Student: What surface does the binder cover on this two-component response regulator from Actinomycetes?

Target: MGGVRVLLLEDDLELRSSVATVLRRRSYAVDEAATIADADERLSVNSYDVAVLDRGLPDGDAADMLRDLRSRGCAVPVLFLSAWADIHDRVRGLDAGGDDYLVKPFAMEELLARLRSLTRRPAGAVDSVLALGDIEVDLARVQAARGGRSILLTPKEFGLLVYLLRNAGRVVSRAELLEHCWDEFADPSSNVVDVRIRLLRSKIGDPPVIHTVRGVGFVAEARS

Starting binder: MSRREEFLEDLFILILQFAHFLRKFDRRRRRSGDNNDEYYRKLMKDYFDTFYSRFIKLYERYLQ

A model of the two together, with the target as the first chain:
Amino acid sequence: MGGVRVLLLEDDLELRSSVATVLRRRSYAVDEAATIADADERLSVNSYDVAVLDRGLPDGDAADMLRDLRSRGCAVPVLFLSAWADIHDRVRGLDAGGDDYLVKPFAMEELLARLRSLTRRPAGAVDSVLALGDIEVDLARVQAARGGRSILLTPKEFGLLVYLLRNAGRVVSRAELLEHCWDEFADPSSNVVDVRIRLLRSKIGDPPVIHTVRGVGFVAEARS
Amino acid sequence: MSRREEFLEDLFILILQFAHFLRKFDRRRRRSGDNNDEYYRKLMKDYFDTFYSRFIKLYERYLQ
């Protein structure tokens, strides 16, 4: 099972190889591309968690490639590598749909930090902490707390809470919870979801945050 | 991997970027002619200042 899959587009062999080596040591699965044509093909046929795209390539500008890919529905997070002080390159990259940029020359620690930011954040989540009212969940530490006081959750309870918080305000069905929080062999006729929700509610305490919508499912809301 | 080896590897990557910039910089400057000497001098200075900043930060981490 692979880690985060990265496409690295850079025409300079030594730079590309050296960056890829560091990324692979950090458990990234890296595909390398030396040309826009190769990167375009790879992005069209493979799924990547993030793409790192140099701008100044012999066969064109990666921003133009991305603009075209975005128009065809490609949503891959993109980090552009751009020359410092060139405002037009930065504006063109963001207008083309880039998610962030890193000015050359960059240190590897900066690249790694940007990749962590781009790959751990679905739309709307900017850190590893989920919050709803006075409930906080730290995904990196696998810790939950209410009002600063730790809540001891089993792995299943933690997963349920995370899923409900990520979908706060939306009613989540029992079938959806089984699919995402249990495995494909979970018995849909079993009361396992209801039992775990009851236990989770008991540990979270008052005032209630997880509410039953009869006949439909469950929703996380901070009601007051 | 030792701290020295990590530092040298990161420094090597920083140096590779500078070398790549210099090749592109020389090509752009020659195509622009002599009328843009001040622009290219500033461009070189800004790039080197950034490189220096990155090197110092890298070296300070190595010393810790």

Tutor: Its two helices lie across the target helix bearing L15, V22 and R25, the loop from K104 to A107, and the next helix, with M108, E109 and E110. Acidic D12 and the loop holding W84 border this patch. Every structure here is computed, and the verdicts rest on predicted interface quality instead of measured affinity. Each mutant is compared with the template, the best design so far.

Student: Take Q to V at position 17 and L to G at position 43. The binder's Q17 rests against the target's L15, P105 and F106 and hydrogen-bonds to the F106 backbone, while L43 grazes W84.

Tutor: Predicted binding is far weaker, and the binder cannot be placed reliably. Valine's side chain cannot make that hydrogen bond, and glycine may loosen the second helix, so either could be responsible.

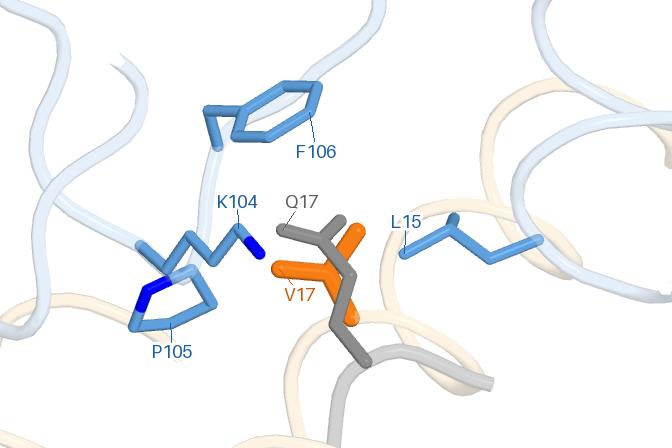
Q to V at position 17 near L15, P105 and F106, with the old side chain gray, the new one orange and target residues blue. The close-ups each come from a single predicted structure, whose polar contacts are dashed; only those that persist from model to model count as bonds in the text.

Student: What about D to Y at position 10, A to R at position 19 and R to K at position 54? D10 brushes the target's M108, A19 has no steady partner, and R54 bonds to the P105 backbone and pairs with E110.

Tutor: Predicted binding is stronger, and this becomes the template. Y10 lies against the target's V22, M108 and E109 and hydrogen-bonds to R26. R19 forms a salt bridge with E14, and K54 keeps arginine's contacts. Covering nonpolar surface and adding a charge pair could both help, but their shares cannot be separated.

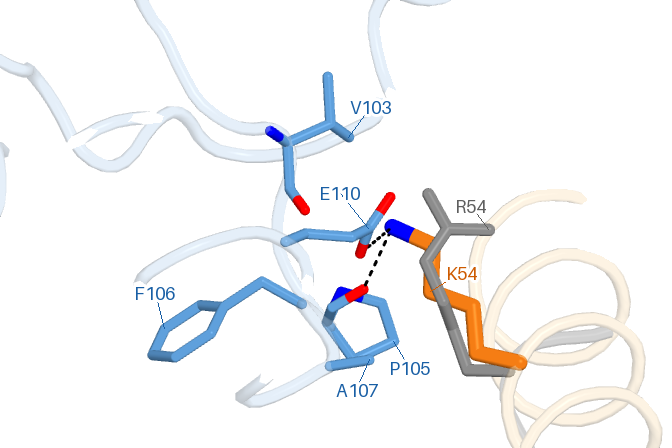
R to K at position 54, beside the target's P105 and E110.

Student: And H to S at position 20 with T to R at position 50? H20 touches the target's D12, and T50 touches P105.

Tutor: The pair gives stronger predicted binding and is carried forward in the template. S20 still meets D12. R50 lies along V103 and P105 and hydrogen-bonds to the backbones of A83 and K104, while the binder's F21 and Y47 gain contact with A83. Arginine's reach plausibly ties the two target loops to the binder, though serine may contribute too.

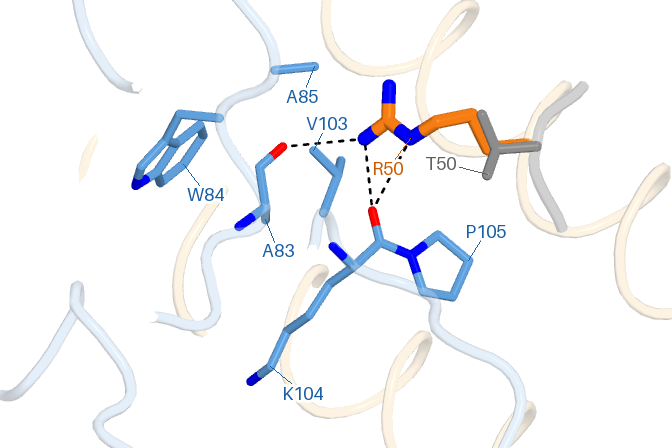
T to R at position 50, among the target's A83, V103, K104 and P105.

Student: Consider F to Y at position 7, L to R at position 43 and Y to F at position 47. F7 has no regular contact, L43 now leans on the target's W84, and Y47 meets A83, K104 and P105.

Tutor: Predicted binding is about the same, so the template stays. Y7 skims E109, and R43 keeps W84 while pairing with D86, to no evident benefit. F47 retains tyrosine's contacts, suggesting the hydroxyl is dispensable.

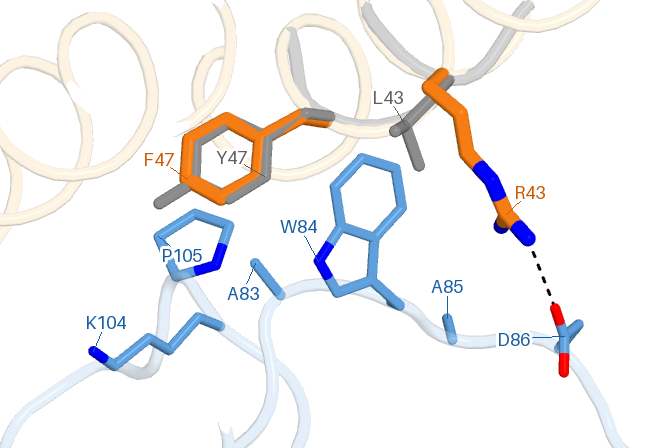
Y to F at position 47 and L to R at position 43, near the target's W84, D86 and P105.

Student: How about Q to E at position 17 and L to M at position 43? Q17 holds the target's F106 backbone beside L15 and P105, and L43 touches W84.

Tutor: The prediction is for weaker binding. Both new residues keep the old contacts, including the hydrogen bond, so contacts don't explain it. Burying glutamate's charge among nonpolar groups may be costly, although methionine cannot be cleared.

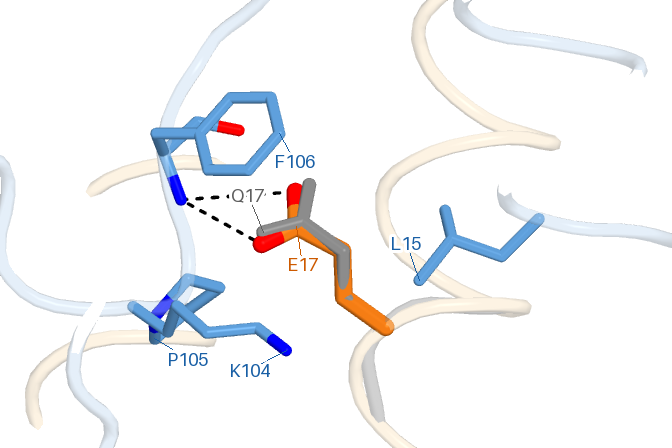
Q to E at position 17, by the target's L15, P105 and F106.

Student: Suppose we take L to G at position 43 and Y to P at position 47, where the old residues cover the target's W84, A83, K104 and P105.

Tutor: Predicted binding becomes much weaker. G43 only grazes W84, and P47 only grazes P105. The binder's R50 and K54 also lose their bonds to the A83 and P105 backbones. Glycine and proline both disfavor helices, so the damage probably extends beyond the missing side chains.

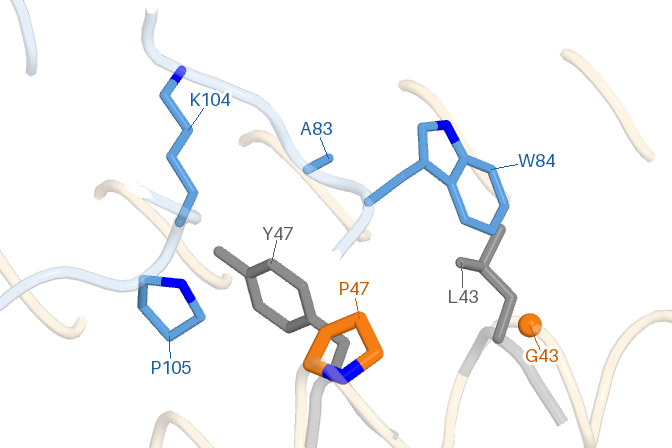
Y to P at position 47 and L to G at position 43, facing the target's A83, W84, K104 and P105.

Student: What of I to V at position 13, Q to R at position 17 and L to N at position 43? I13 meets the target's S18, V19 and M108, Q17 bonds to F106, and L43 touches W84.

Tutor: Far weaker binding is predicted, with no trustworthy arrangement of the complex. Arginine may be too long and charged for glutamine's niche. Each replacement of Q17 has fared poorly, but always alongside a change at 43, so its importance is an inference.

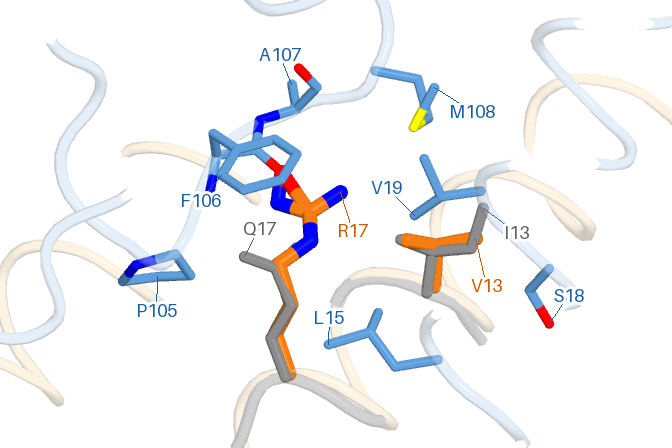
Q to R at position 17 and I to V at position 13, near the target's L15, V19, F106 and M108.

Student: Now R to I at position 23, R to E at position 28 and Y to F at position 47. R23 pairs with the target's D12, R28 touches W84, and Y47 meets A83, K104 and P105.

Tutor: There is little difference in predicted binding, and the template stands. I23 and E28 have no steady partners. F47 keeps K104 and P105, though it and the binder's F21 lose A83. Both arginines appear expendable, perhaps because water competes for such edge contacts.

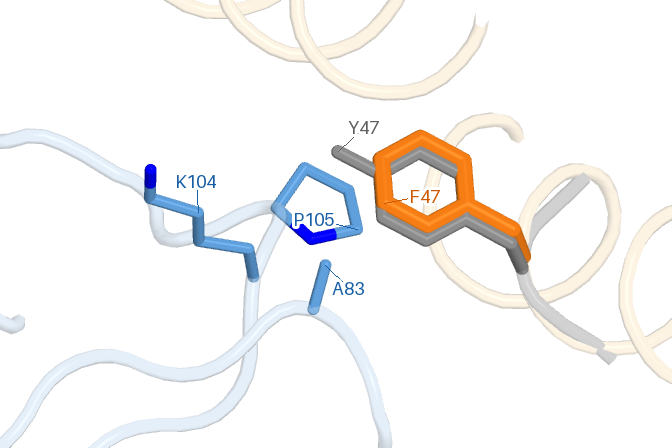
Y to F at position 47, with the target's A83, K104 and P105.

Student: And R to E at position 28 with R to S at position 61? R28 lies against the target's W84, and R61 forms a salt bridge with E109.

Tutor: Predicted binding holds level. E28 leaves W84, S61 hardly reaches E109, and the binder's F21 and Y47 slip off A83. The bridge to E109 seems to add little.

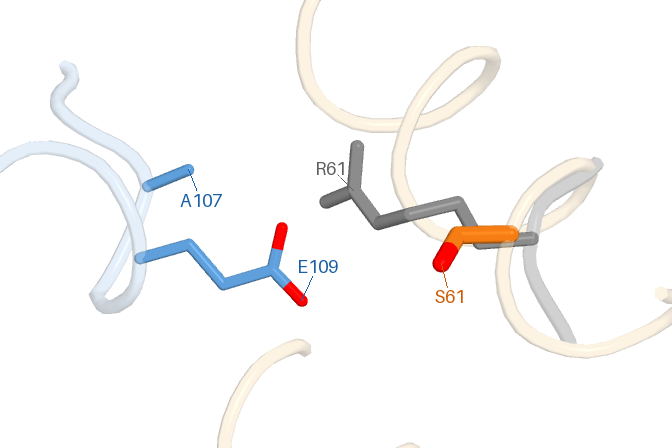
R to S at position 61, near the target's A107 and E109.

Student: What happens with E to V at position 6 and L to Q at position 16? E6 pairs with the target's R26, and L16 sits against E14 and L15.

Tutor: Essentially no shift in predicted binding. V6 loses the pairing, Q16 keeps both neighbors, and the binder's Y62 gains a hydrogen bond to E109. Position 16 may accept a polar residue because its surroundings are partly polar.

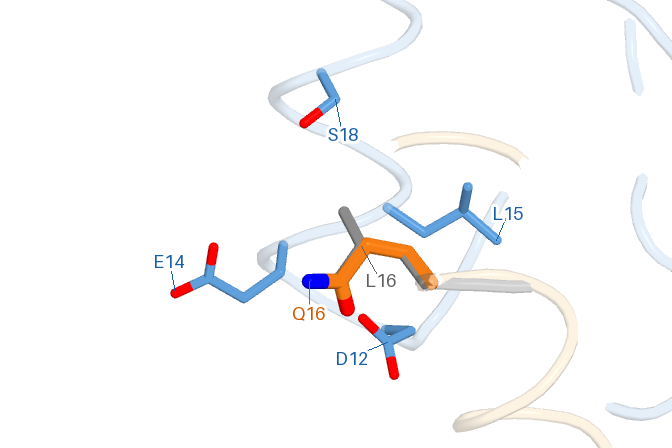
L to Q at position 16, beside the target's E14 and L15.

Student: Try M to P at position 1 and R to A at position 61. M1 touches the target's R25, and R61 pairs with E109.

Tutor: Again, predicted binding is similar. P1 still meets R25, and in the terminal loop it has no helix to break. A61 loses E109, further evidence that this bridge is optional.

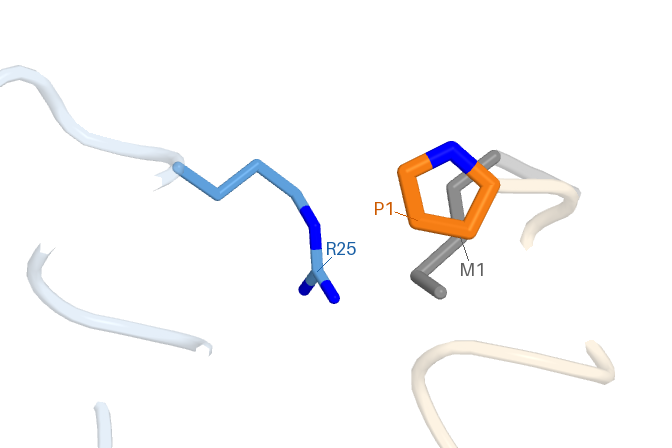
M to P at position 1, next to the target's R25.

Student: How do Y to F at position 10 and R to P at position 28 fare? Y10 covers the target's V22, M108 and E109 and bonds to R26, while R28 touches W84.

Tutor: They give weaker predicted binding. F10 keeps the ring contacts but cannot bond to R26. P28 leaves W84, and the binder's S20, F21 and K24 lose contacts with D12, A83 and D54. Since glutamate at 28 is tolerated, the likelier causes are the missing hydroxyl, a helix distorted by proline, or both.

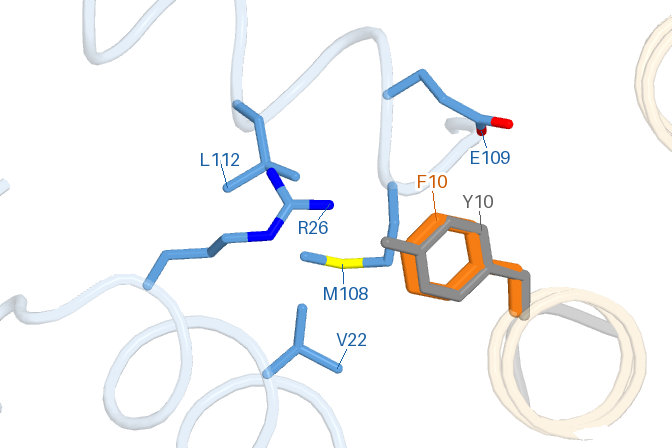
Y to F at position 10, among the target's V22, R26, M108 and E109.

Student: What about F to I at position 12 and K to R at position 54? F12 brushes the target's E14 and S18, and K54 engages the P105 backbone and E110.

Tutor: Predicted binding scarcely moves. I12 has no lasting contact, while R54 keeps the backbone bond and salt bridge and touches A107. Either long, positive side chain seems to serve, so the earlier gain probably came from position 10 or 19.

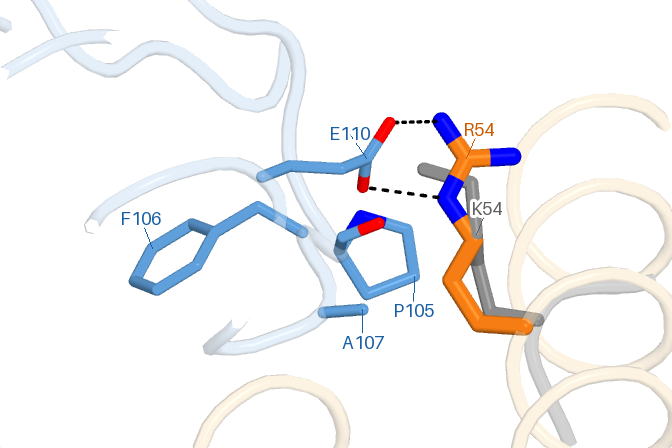
K to R at position 54, by the target's P105, A107 and E110.

Student: Take E to P at position 9, Y to Q at position 10 and F to W at position 51. E9 touches the target's V22 and pairs with R25, Y10 spans V22, R26, M108 and E109, and F51 rests on P105.

Tutor: This mutant is predicted to bind more weakly. P9 just skims R25, and Q10 retains only M108. W51 stays on P105, but the binder's K54 loses its backbone bond there. The lost tyrosine, proline within a helix and the bulkier ring are all plausible causes.

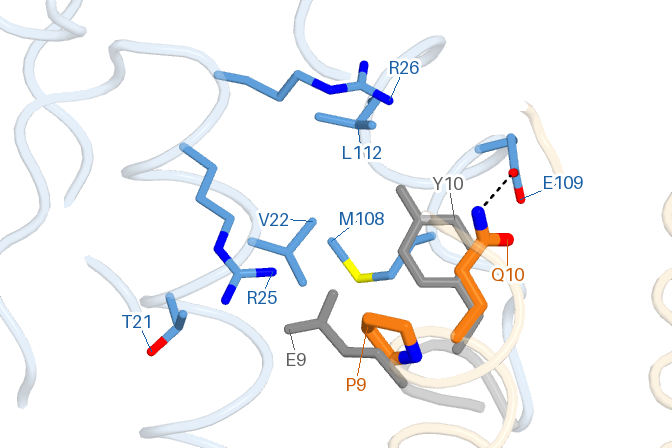
Y to Q at position 10 and E to P at position 9, facing the target's V22, R25, R26 and M108.

Student: And F to K at position 12 with I to Y at position 13? F12 lightly contacts the target's E14 and S18, and I13 nestles against S18, V19 and M108.

Tutor: Predicted binding ends up much weaker. K12 has no steady partner. Y13 reaches L15, V19, F106 and M108, but the binder's M1, E6 and E9 lose contacts with R25, R26 and V22. The large ring may prop that end of the helix away, though lysine's part is not isolated.

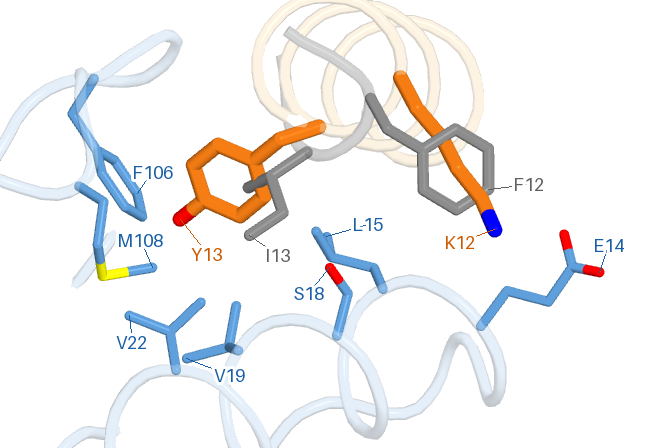
F to K at position 12 and I to Y at position 13, near the target's L15, V19, F106 and M108.

Student: Consider E to K at position 9 and F to E at position 12. E9 meets the target's V22 and R25, and F12 grazes E14 and S18.

Tutor: Predicted binding is roughly unchanged. K9 keeps V22 without the R25 bridge, E12 brushes S18, and the binder's E6 loses R26. These charge pairs look dispensable. Tolerance at 12 also points toward Y13 as the previous mutant's problem.

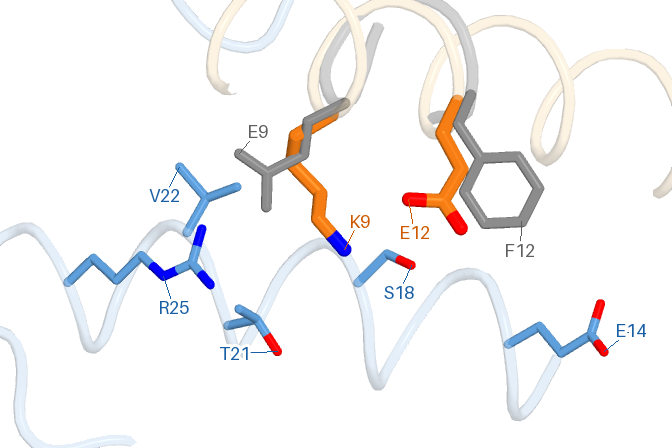
E to K at position 9 and F to E at position 12, along the target's S18, V22 and R25.

Student: What about F to M at position 21 and F to L at position 51? F21 lies against the target's A83 and W84, and F51 against P105.

Tutor: Weaker binding is the prediction. M21 keeps only W84. L51 still touches P105, but the binder's R50 loses V103 and K54 loses its bond to the P105 backbone. The flat rings may help seat these neighbors, though which matters more is unresolved.

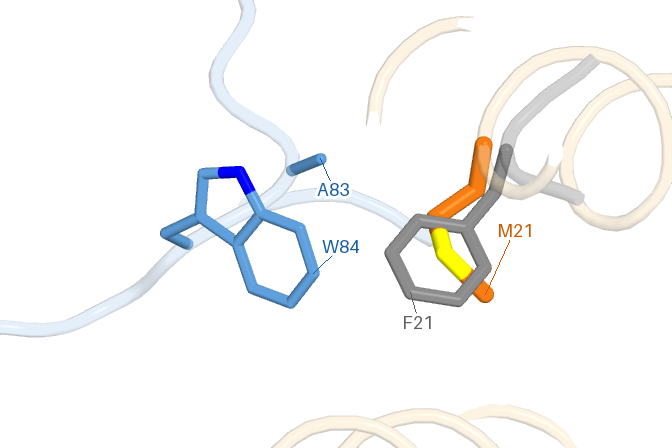
F to M at position 21, beside the target's A83 and W84.

Student: Which design comes out best overall?

Tutor: The template carrying Y10, R19, S20, R50 and K54. Its modelled interface is confident, and its predicted binding is stronger than the starting binder's.

Final binder: MSRREEFLEYLFILILQFRSFLRKFDRRRRRSGDNNDEYYRKLMKDYFDRFYSKFIKLYERYLQ

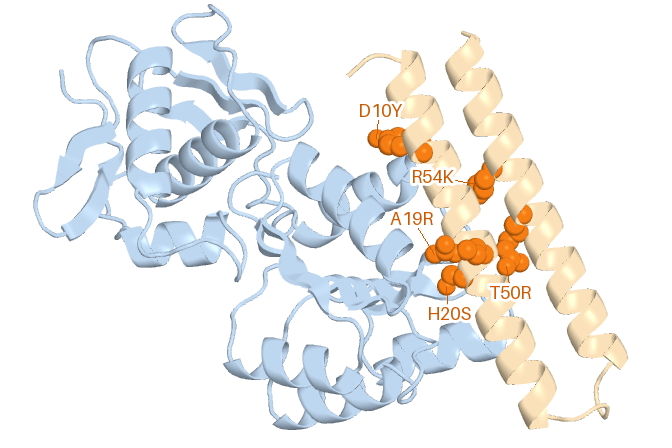
The whole final complex, with the target pale blue, the binder pale orange and side chains that differ from the start as orange spheres.

Student: So what does this target want from a binder?

Tutor: Because the changes come in groups, individual roles are inferred. On the binder's first helix, the predictions favor tyrosine at 10 spanning the target's V22, M108 and R26, a compact nonpolar residue like isoleucine at 13, and neutral glutamine at 17 bonding to the F106 backbone. R19 near E14, S20 near D12 and phenylalanine at 21 by A83 and W84 accompany them.

On the second helix, they favor tyrosine or phenylalanine at 47 and phenylalanine at 51 around the target's P105, arginine at 50 reaching the A83 and K104 backbones, and lysine or arginine at 54 linking P105 and E110.

The salt bridges from binder positions 6, 9, 23 and 61 appear negotiable. The predictions argue against proline or glycine within the helices, a bulky ring at 13, and a charged or short side chain at 17.